# Lecture Notes: Tuning an Antibody Fv Against an FHA Domain Protein

The target is an FHA domain protein from Streptosporangiales.

Target sequence, numbered from its first residue: MNEVGRGGARWRAIVGADPAYYQYMVDQGMLDPERIVFPVGLRRRGVPLEGERVRVGRGNRARGLVPEIDLGGTGGDPAVSQIHAVLLARPGGTWVLIDPGSTNGTTINGTADPIGRDVAVPLNDGDRIYLGAWTVIILQKGWSR

Starting binder, an antibody Fv with VH and VL each numbered sequentially: VH: QVQLVQSGGGVVQPGRSLKLSCLASGYTFKRYIMNWVKQRPGRGLEWIGRIGPKNDKTHYNQDFKDRFTISRDKSKNTLYLQMNSLRPEDTAVYYCARRDMPYLGDWGQGTLVTVSS VL: DIQMTQSPSTLSASVGDRVTITCKASENIDTQLSWYQQKPGKAPKLLIYGASLLYTGVPSRFSGSGSGTDFTLTISSLQPDDFATYYCGQAYPYPFTFGQGTKVEVK

Modelled complex:
Amino acid sequence: MNEVGRGGARWRAIVGADPAYYQYMVDQGMLDPERIVFPVGLRRRGVPLEGERVRVGRGNRARGLVPEIDLGGTGGDPAVSQIHAVLLARPGGTWVLIDPGSTNGTTINGTADPIGRDVAVPLNDGDRIYLGAWTVIILQKGWSR
Amino acid sequence: QVQLVQSGGGVVQPGRSLKLSCLASGYTFKRYIMNWVKQRPGRGLEWIGRIGPKNDKTHYNQDFKDRFTISRDKSKNTLYLQMNSLRPEDTAVYYCARRDMPYLGDWGQGTLVTVSS
Amino acid sequence: DIQMTQSPSTLSASVGDRVTITCKASENIDTQLSWYQQKPGKAPKLLIYGASLLYTGVPSRFSGSGSGTDFTLTISSLQPDDFATYYCGQAYPYPFTFGQGTKVEVK
């Protein structure tokens, strides 16, 4: 079995809650803060990007759908679609972001306009993906020599 | 291409009122959060407040809340700042700015307001 | 309200110098920190947001770092166009607040 990451660096996703993004969503009128409360104290977690496809979403546990970046369940982001975004590996060890048709859209690096449906967006070290009511995913090119 | 063109400034006496305008183009004006920022000569930037797309809901810096009102006319793509009971310390350049998530990415050219007797 | 304190207030530098400006927040703001450049008679221009993310069209000689309360803007090799006043600003929580500015001027 050949190792994933041929062509260099290993990547991971740092998943967390972003209070500025949450406040923006409230200000934009996209969520009701009385219904969706910011998860104070939620810790960031690292998820290695492995294989050719990493799904991001709330999933559907009753039907056995568990995304590789799981944003569902207790403490999950209720404004995230079952499969909200997909990270795809590319030759040369880079990754692209695709939104396959999420309900609330996906933004990158703080721009207000969502990425296009099914449009491949190249990812770089330090890129920030925003989705749901408060979720940020920070791309990290983690590297040992 | 986002453009914010400001007008309505000038020299006014203390106690008077003034309404500043910010004409927006190059984007869907009604969908974006808009802000006003004050800059006094030799001083830094002060955020006045913002107006959001849902029901034109506003939020103000408390320092300005009692005398300044933000509004907009979506049919004219124009943002307004109503300034009442002007004081000499209100002498400043006033900027409108479009908020793009947690930062102010597009700014108008600024409008000078001078309050002097 | 969160107070933002910049250092230094004024900095004299030559083209080619490495320039470092610091900004301290009075409370933890995670990475909710932006840097703006302003030239006389002009509006501020956004350079860096999220503490370290380069805004579209900004030259790669600009970089930002830090989290929590301590932040740094670095210009790796100062160019003639970079003589300006720089402001840090925070955008969470309300009210938005800014540092007092750092003027970078010709030595």
């Amino acid at each position: 079995m050949n190792e994933v990451g041929r062509g260099g660096a290993r990547w991971r996703a740092i998943v967390g809650a972003d209070p500025a993004y949450y406040q923006y969503m409230v200000d934009q009128g996209m969520l009701d803060p009385e219904r969706i409360v910011f998860p104070v104290g939620l810790r960031r977690r690292g998820v290695p990007l492995e294989g050719e496809r990493v799904r991001v979403g709330r999933g559907n546990r009753a039907r056995g759908l568990v995304p590789e970046i799981d944003l569902g369940g207790t403490g999950g982001d209720p404004a995230v679609s079952q499969i909200h975004a997909v990270l795809l590996a590319r030759p040369g060890g880079t990754w692209v972001l695709i939104d396959p048709g999420s309900t609330n859209g996906t933004t990158i690096n703080g721009t207000a306009d969502p990425i296009g449906r099914d449009v491949a967006v190249p990812l770089n070290d330090g890129d920030r993906i925003y989705l749901g009511a408060w979720t940020v995913i920070i791309l990290q090119k983690g590297w040992s020599r | 291409q986002v453009q914010l063109v400001q007008s309505g400034g000038g020299v006014v006496q203390p106690g008077r009122s003034l309404k500043l305008s910010c004409l927006a183009s190059g984007y869907t004006f009604k969908r974006y959060i808009m802000n006003w920022v004050k800059q006094r000569p030799g001083r830094g930037l002060e955020w006045i407040g913002r107006i959001g797309p849902k029901n034109d809901k506003t939020h103000y810096n408390q320092d300005f809340k009692d005398r300044f009102t933000i509004s907009r006319d979506k049919s004219k793509n124009t943002l307004y700042l109503q300034m009442n009971s002007l004081r000499p310390e209100d002498t400043a350049v006033y900027y409108c700015a479009r908020r793009d998530m947690p930062y102010l990415g597009d700014w108008g050219q600024g409008t000078l307001v001078t309050v002097s007797s | 309200d969160i107070q933002m304190t910049q250092s230094p207030s004024t900095l004299s530098a030559s083209v080619g110098d490495r320039v470092t400006i610091t900004c301290k927040a009075s409370e933890n703001i995670d990475t909710q920190l932006s840097w703006y450049q302003q030239k006389p008679g002009k509006a501020p221009k956004l350079l860096i947001y999220g503490a370290s993310l380069l805004y579209t069209g900004v030259p790669s000689r600009f970089s930002g770092s830090g989290s929590g309360t301590d932040f740094t803007l670095t210009i790796s090799s100062l160019q003639p166009d970079d003589f300006a006043t720089y402001y840090c600003g925070q955008a969470y929580p309300y009210p938005f607040t800014f540092g007092q500015g750092t003027k970078v001027e010709v030595k």

Every structure here is a computed model, and every reported effect rests on a structure prediction model's own scoring of the interface, not on a laboratory measurement.

## Step 1: VL Tyr92Arg

The first substitution is in CDR-L3. In the starting design, which serves as the first reference, VL Tyr92 lies against the target's Pro19, Ala20 and Gln23.

Of the two, the reference and the Tyr92Arg variant, the better predicted binder of the target is the reference, by a wide margin. It stays in place. Arg92 only grazes the target's Gln23, and VH Arg50 loses its salt bridge with the target's Asp27. New contacts by VH Arg98 and VH Pro102 do not make up for this in the prediction. The likely reason is that a flexible, charged chain replaces a broad aromatic ring on a largely uncharged patch.

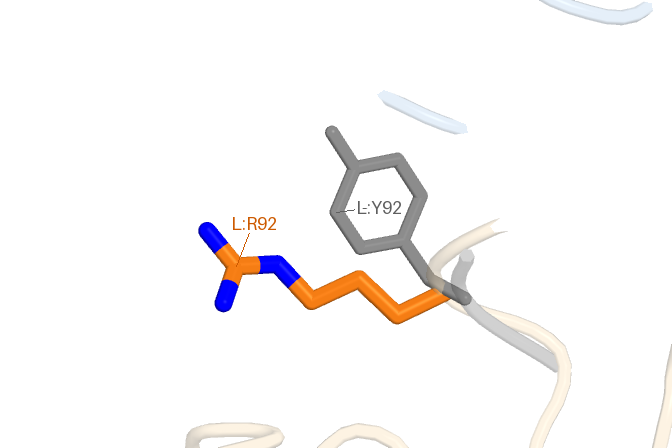
VL Tyr92Arg, with the old binder laid onto the new pose: the old side chain is gray and the new one orange, target residues are blue in these close-ups, and none is close enough to be drawn here. Only one of the repeated predictions is pictured each time, with dashes for its possible hydrogen bonds; the description keeps to bonds found in a majority of the models.

## Step 2: VL Gly50Arg + Tyr94Gly

This step pairs two VL substitutions. Gly50, in CDR-L2, forms a hydrogen bond through its backbone to the target's Arg128. Tyr94, in CDR-L3, lies against the target's Gln23 and Asp27 and hydrogen-bonds to Asp27.

With Gly50Arg + Tyr94Gly, this binder is predicted to grip the target far worse, so the reference is unchanged. Arg50 gains a salt bridge with the target's Asp18 but also sits close to Arg128, which carries the same charge. Gly94 has no side chain to offer and keeps no steady contact. Either change could plausibly do harm, and the pair does not show how much each contributes.

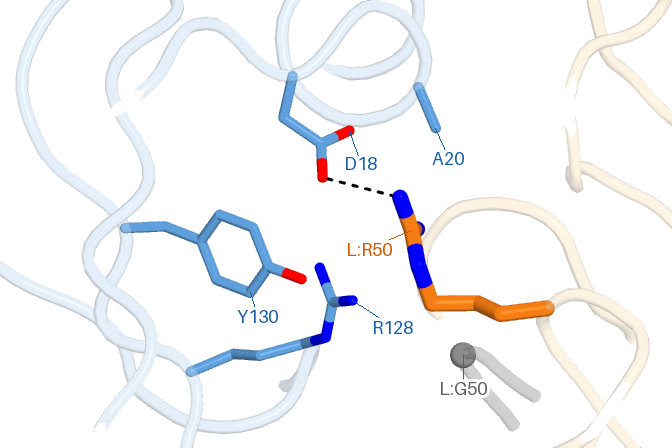
VL Gly50Arg, with the target's Asp18, Ala20, Arg128 and Tyr130 drawn.

## Step 3: VL Thr31Val

Thr31 sits in CDR-L1, where it hydrogen-bonds to the target's Arg128. Valine is similar in size but has no hydroxyl group.

Computed for Thr31Val: tighter binding to the target. The variant becomes the new reference. Val31 now rests against Arg128, and its neighbor VL Asp30 forms a salt bridge with the target's Arg44. Some contacts disappear, including the hydrogen bond from VL Gln32 to the target's Asp18. One possible reading is that valine's nonpolar surface suits the carbon portion of the arginine side chain.

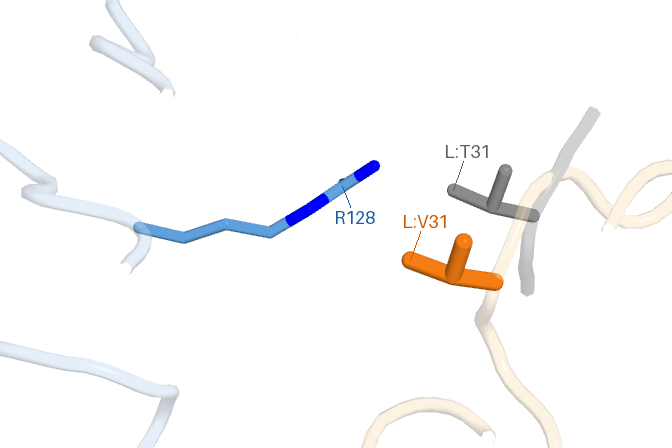
VL Thr31Val, with the target's Arg128 drawn.

## Step 4: VH Lys54Arg + Tyr103Phe

Both substitutions are in VH. Lys54, in CDR-H2, rests against the target's Gly29. Tyr103, in CDR-H3, makes only slight contact with Gly110 and Thr111 in the current reference.

Lys54Arg + Tyr103Phe leaves the binder a stronger one, by prediction, and the pair is carried forward. Arg54 hydrogen-bonds to the backbone of the target's Gln28 and lies along Gly29 and Met30. Phe103 settles against Thr111. Arginine's larger polar head may help it reach more of this loop, but the two substitutions arrive together and the gain cannot be assigned to either.

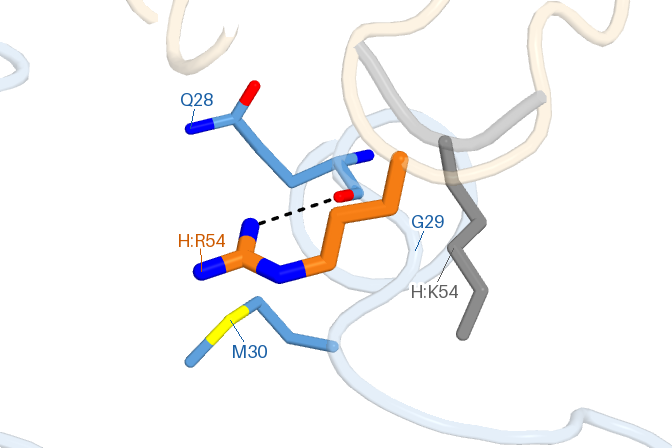
VH Lys54Arg, with the target's Gln28, Gly29 and Met30 drawn.

## Step 5: VH Met101Ile

Met101 is in CDR-H3. Its side chain reaches the target's Ala20, Tyr21, Tyr24, Gly110 and Tyr130, while its backbone hydrogen-bonds with that of Gly110.

With Met101Ile, the association of this binder with the target seems, in the model, to deteriorate sharply. The reference holds. Ile101 keeps the backbone bond and the contacts with Tyr21, Tyr24 and Gly110, but it loses Ala20 and Tyr130. Isoleucine is shorter and branched near the backbone, so it probably cannot extend as far as methionine.

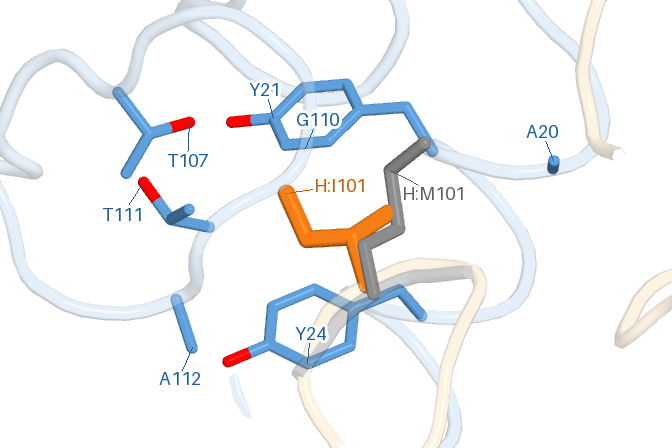
VH Met101Ile, with the target's Ala20, Tyr21, Tyr24, Thr107, Gly110, Thr111 and Ala112 drawn.

## Step 6: VH Ile33Thr + Arg54Leu

Ile33, in CDR-H1, nestles against the target's Tyr24, Asp27 and Gln28. Arg54, in CDR-H2, hydrogen-bonds to the backbone of Gln28 and covers Gly29 and Met30.

With Ile33Thr + Arg54Leu, the binder appears, by prediction, to bind the target far less tightly. Neither substitution is kept. Thr33 hydrogen-bonds to Gln28 but gives up the packing, while Leu54 touches only Gly29. Lost nonpolar surface at one position and a lost polar group at the other could each contribute; the pair leaves their shares unresolved.

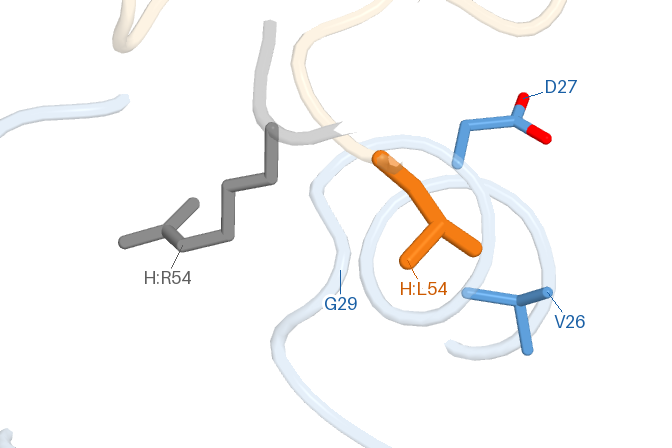
VH Arg54Leu, with the old binder laid onto the new pose and the target's Val26, Asp27 and Gly29 drawn.

## Step 7: VL Tyr94Arg

VL Tyr94 returns, this time alone. In the reference it hydrogen-bonds to the target's Asp27 and lies against it.

Of the two, the reference and the Tyr94Arg variant, the better predicted binder is clearly the reference. The gap is large. Arginine might be expected to pair with an acidic residue, yet the model does not place Arg94 with any certainty. The contacts therefore offer no firm explanation, beyond the loss of a well-placed tyrosine.

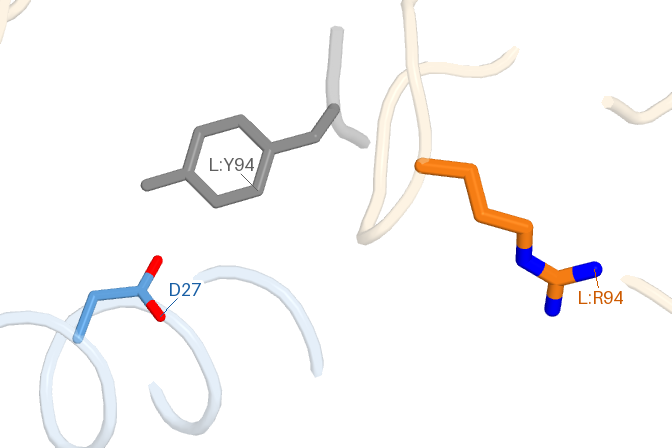
VL Tyr94Arg, with the target's Asp27 drawn.

## Step 8: VH Arg50Lys + Met101Ile

Arg50, in CDR-H2, forms a salt bridge with the target's Asp27 and rests against it. Met101 makes the CDR-H3 contacts described in Step 5.

With Arg50Lys + Met101Ile, this binder is predicted to grip the target far worse, and the reference remains. Lys50 retains both the salt bridge and the packing, as its positive charge allows. Ile101 again misses Ala20 and Tyr130. Since Met101Ile is heavily unfavorable alone, it may explain much of this result, but the effect of Arg50Lys by itself stays unknown.

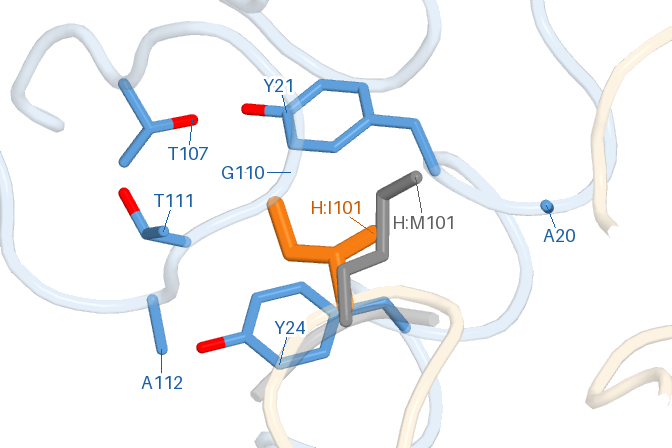
VH Met101Ile in the paired variant, with the target's Ala20, Tyr21, Tyr24, Thr107, Gly110, Thr111 and Ala112 drawn.

## Step 9: VH Ile33Phe

This substitution puts an aromatic ring at VH position 33 in CDR-H1, where isoleucine touches the target's Tyr24, Asp27 and Gln28.

Computed for Ile33Phe: far weaker binding to the target. Ile33 is retained. The model is unsure where Phe33 belongs, so its contacts cannot be read reliably. Phenylalanine is larger than isoleucine, and the space here may be too small for it.

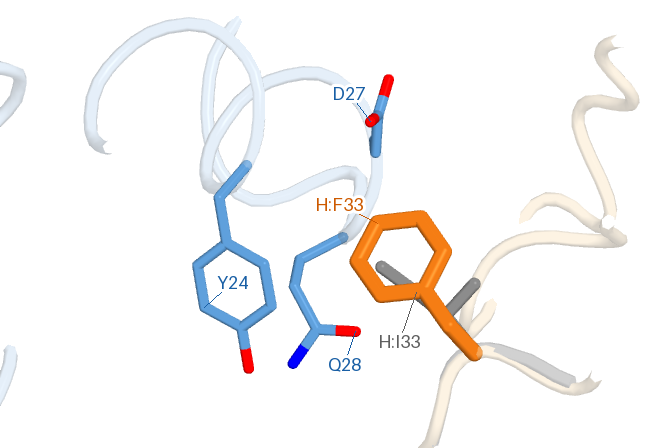
VH Ile33Phe, with the variant laid onto the earlier design's pose and the target's Tyr24, Asp27 and Gln28 drawn.

## Step 10: VH Phe103Arg + VL Tyr92Ile

One substitution falls in each chain. VH Phe103, in CDR-H3, rests against the target's Thr111. VL Tyr92, in CDR-L3, covers Pro19, Ala20 and Gln23.

Phe103Arg + Tyr92Ile leaves the binder a much weaker one in the prediction, and the reference stands. Arg103 has only marginal contact with Thr111, and Ile92 reaches Ala20 alone. Both positions lose an aromatic ring, which may be the common problem, though the separate contributions are not known.

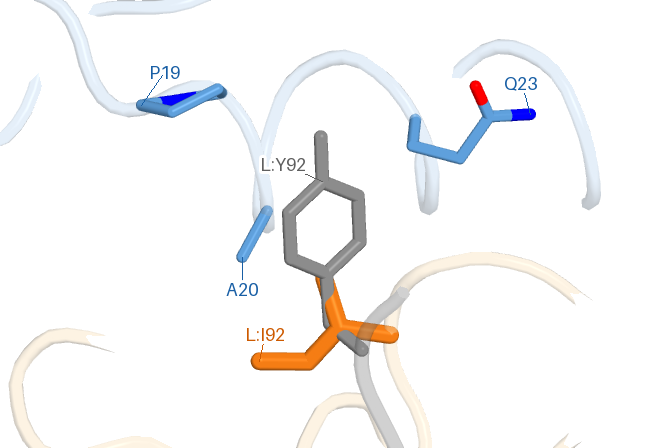
VL Tyr92Ile, with the target's Pro19, Ala20 and Gln23 drawn.

## Step 11: VH Arg31Lys

Arg31 is in CDR-H1. Its recorded contact is a hydrogen bond from its backbone to the target's Gln28.

With Arg31Lys, the association of this binder with the target seems to hold at about the same predicted strength. With no gain to carry forward, the reference keeps Arg31. Lys31 makes the same backbone bond. That contact does not depend directly on the side chain, which probably explains the tolerance.

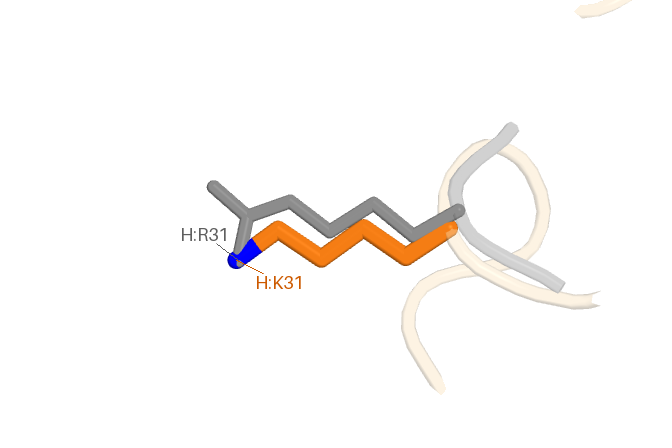
VH Arg31Lys, with no target residue close enough to be drawn.

## Step 12: VH Phe103Leu

Here VH Phe103, the CDR-H3 residue resting against the target's Thr111, is replaced on its own.

With Phe103Leu, the binder appears, in the computed comparison, to bind the target far less tightly. Phe103 stays. Leu103 finds no steady contact, and VH Arg54 loses its hydrogen bond to the backbone of Gln28. Gains elsewhere, such as VH Arg99 against Tyr24, do not compensate in the prediction. Leucine is nonpolar too, so the broader aromatic surface seems to matter.

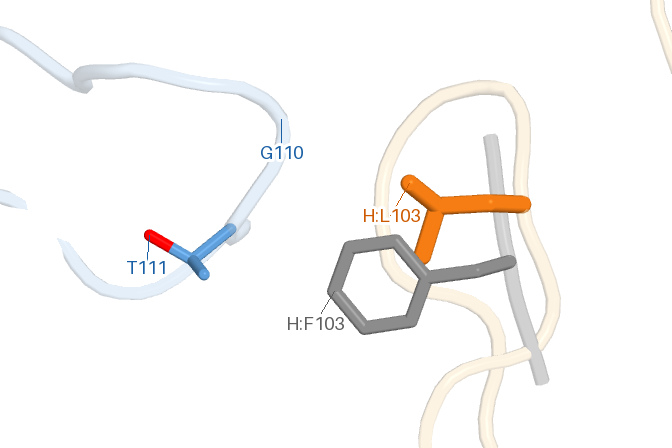
VH Phe103Leu, with the target's Gly110 and Thr111 drawn.

## Step 13: VH Ile33Glu

VH position 33 now receives an acidic side chain in place of the isoleucine that touches the target's Tyr24, Asp27 and Gln28.

Of the two, the reference and the Ile33Glu variant, the better predicted binder is the reference, by a large margin. Glu33 has no steady contact, and the whole binder adopts a different pose on the target. A negative charge placed near Asp27 would be repelled, which may help explain the shift.

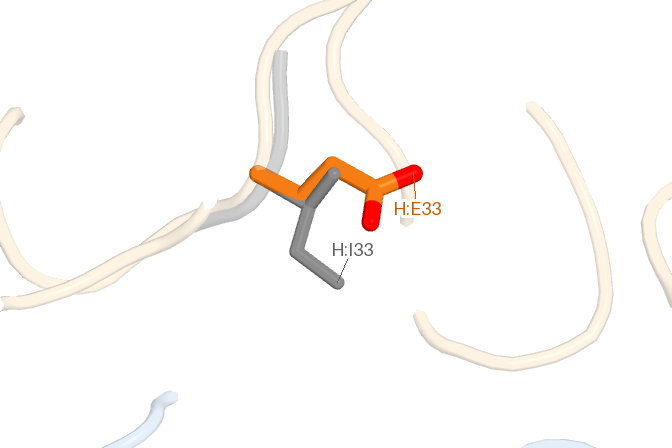
VH Ile33Glu, with the old binder laid onto the new pose and no target residue close enough to be drawn.

## Step 14: VH Ile33Leu + Met101Tyr

Two central VH residues change together: Ile33, with its contacts to the target's Tyr24, Asp27 and Gln28, and Met101, with its reach across Ala20, Tyr21, Tyr24, Gly110 and Tyr130.

With Ile33Leu + Met101Tyr, this binder is predicted to grip the target worse, and the reference is not replaced. Leu33 keeps all of Ile33's contacts. Tyr101 keeps those of Met101 and adds hydrogen bonds to Asp18 and to the backbone of Tyr21. Phe103 does lose Thr111, but the contacts as a whole do not account for the result.

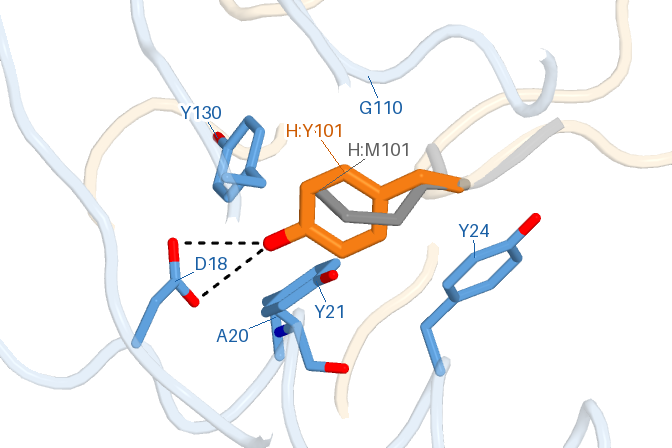
VH Met101Tyr, with the target's Asp18, Ala20, Tyr21, Tyr24, Gly110 and Tyr130 drawn.

## Step 15: VL Asp30Ile

Asp30, in CDR-L1, forms salt bridges with the target's Arg44 and Arg128, although it also lies near Asp18, which has the same charge.

Computed for Asp30Ile: far weaker binding to the target. Asp30 remains in the reference. Ile30 makes no steady contact. An uncharged side chain cannot form salt bridges with the two arginines, and this loss probably outweighs any relief from Asp18.

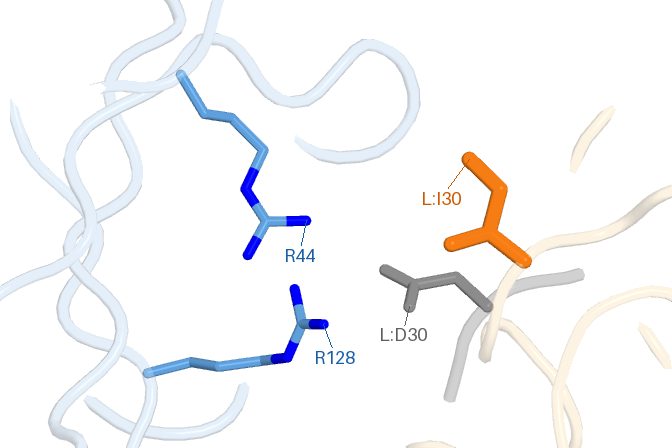
VL Asp30Ile, with the target's Arg44 and Arg128 drawn.

## Step 16: VH Pro102Phe

Pro102 sits in CDR-H3 between Met101 and Phe103, and it touches the target's Gly110.

Pro102Phe leaves the binder a stronger one, according to the prediction, and it enters the reference. Phe102 keeps Gly110 and adds Ala20, Tyr21 and Tyr130. Alongside it, Met101 also reaches Thr111 and Ala112, and Phe103 reaches Gly110. A large aromatic side chain probably suits this surface, which includes two tyrosines.

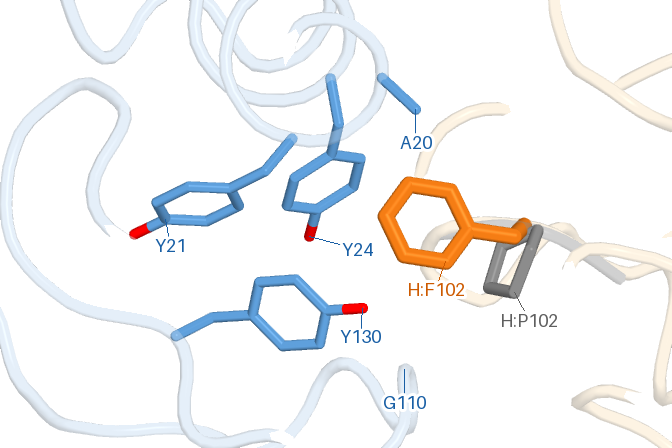
VH Pro102Phe, with the target's Ala20, Tyr21, Tyr24, Gly110 and Tyr130 drawn.

## The final design

The best design overall carries VL Thr31Val, VH Lys54Arg + Tyr103Phe and VH Pro102Phe. It is predicted to bind far more strongly than the starting design.

Final sequence: VH: QVQLVQSGGGVVQPGRSLKLSCLASGYTFKRYIMNWVKQRPGRGLEWIGRIGPRNDKTHYNQDFKDRFTISRDKSKNTLYLQMNSLRPEDTAVYYCARRDMFFLGDWGQGTLVTVSS VL: DIQMTQSPSTLSASVGDRVTITCKASENIDVQLSWYQQKPGKAPKLLIYGASLLYTGVPSRFSGSGSGTDFTLTISSLQPDDFATYYCGQAYPYPFTFGQGTKVEVK

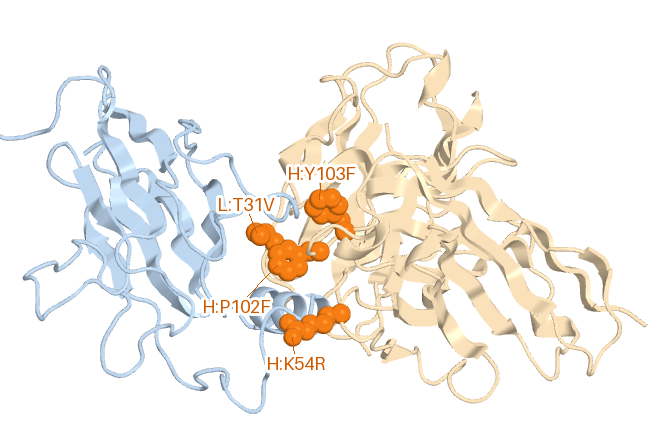
The whole final complex, with the target in pale blue, the binder in pale orange and the side chains that differ from the start as orange spheres.

## What this target wants from a binder

The predictions favor a nonpolar, partly aromatic CDR-H3. VH Met101 supplies length, and isoleucine is a poor substitute. Phe102 covers Ala20, Tyr21, Gly110 and Tyr130. Phe103 is favored over leucine; arginine also fares badly there, but only in a pair.

At VH position 33, isoleucine is the best choice tried. Phenylalanine and glutamate are each strongly unfavorable, while threonine and leucine appear only in losing pairs. Around Asp27, the favored partners are positively charged VH Arg50 and Arg99, together with VL Tyr94, which arginine does not replace well. Arg54 looks useful beside Gln28 and Gly29, though it is never tested alone. VH position 31 tolerates lysine.

In VL, Tyr92 suits the Pro19, Ala20 and Gln23 patch, where arginine does not. Near Arg44 and Arg128, the predictions favor an acidic Asp30 beside a small nonpolar Val31.

What to avoid, then, is trading the aromatic residues at VL 92, VL 94 or VH 103 for flexible charged chains, shortening the reach of VH 101, placing acid near Asp27, or removing the acid that faces the arginines. The VH Arg50Lys and VL Gly50Arg substitutions occur only in pairs, so their individual effects remain open.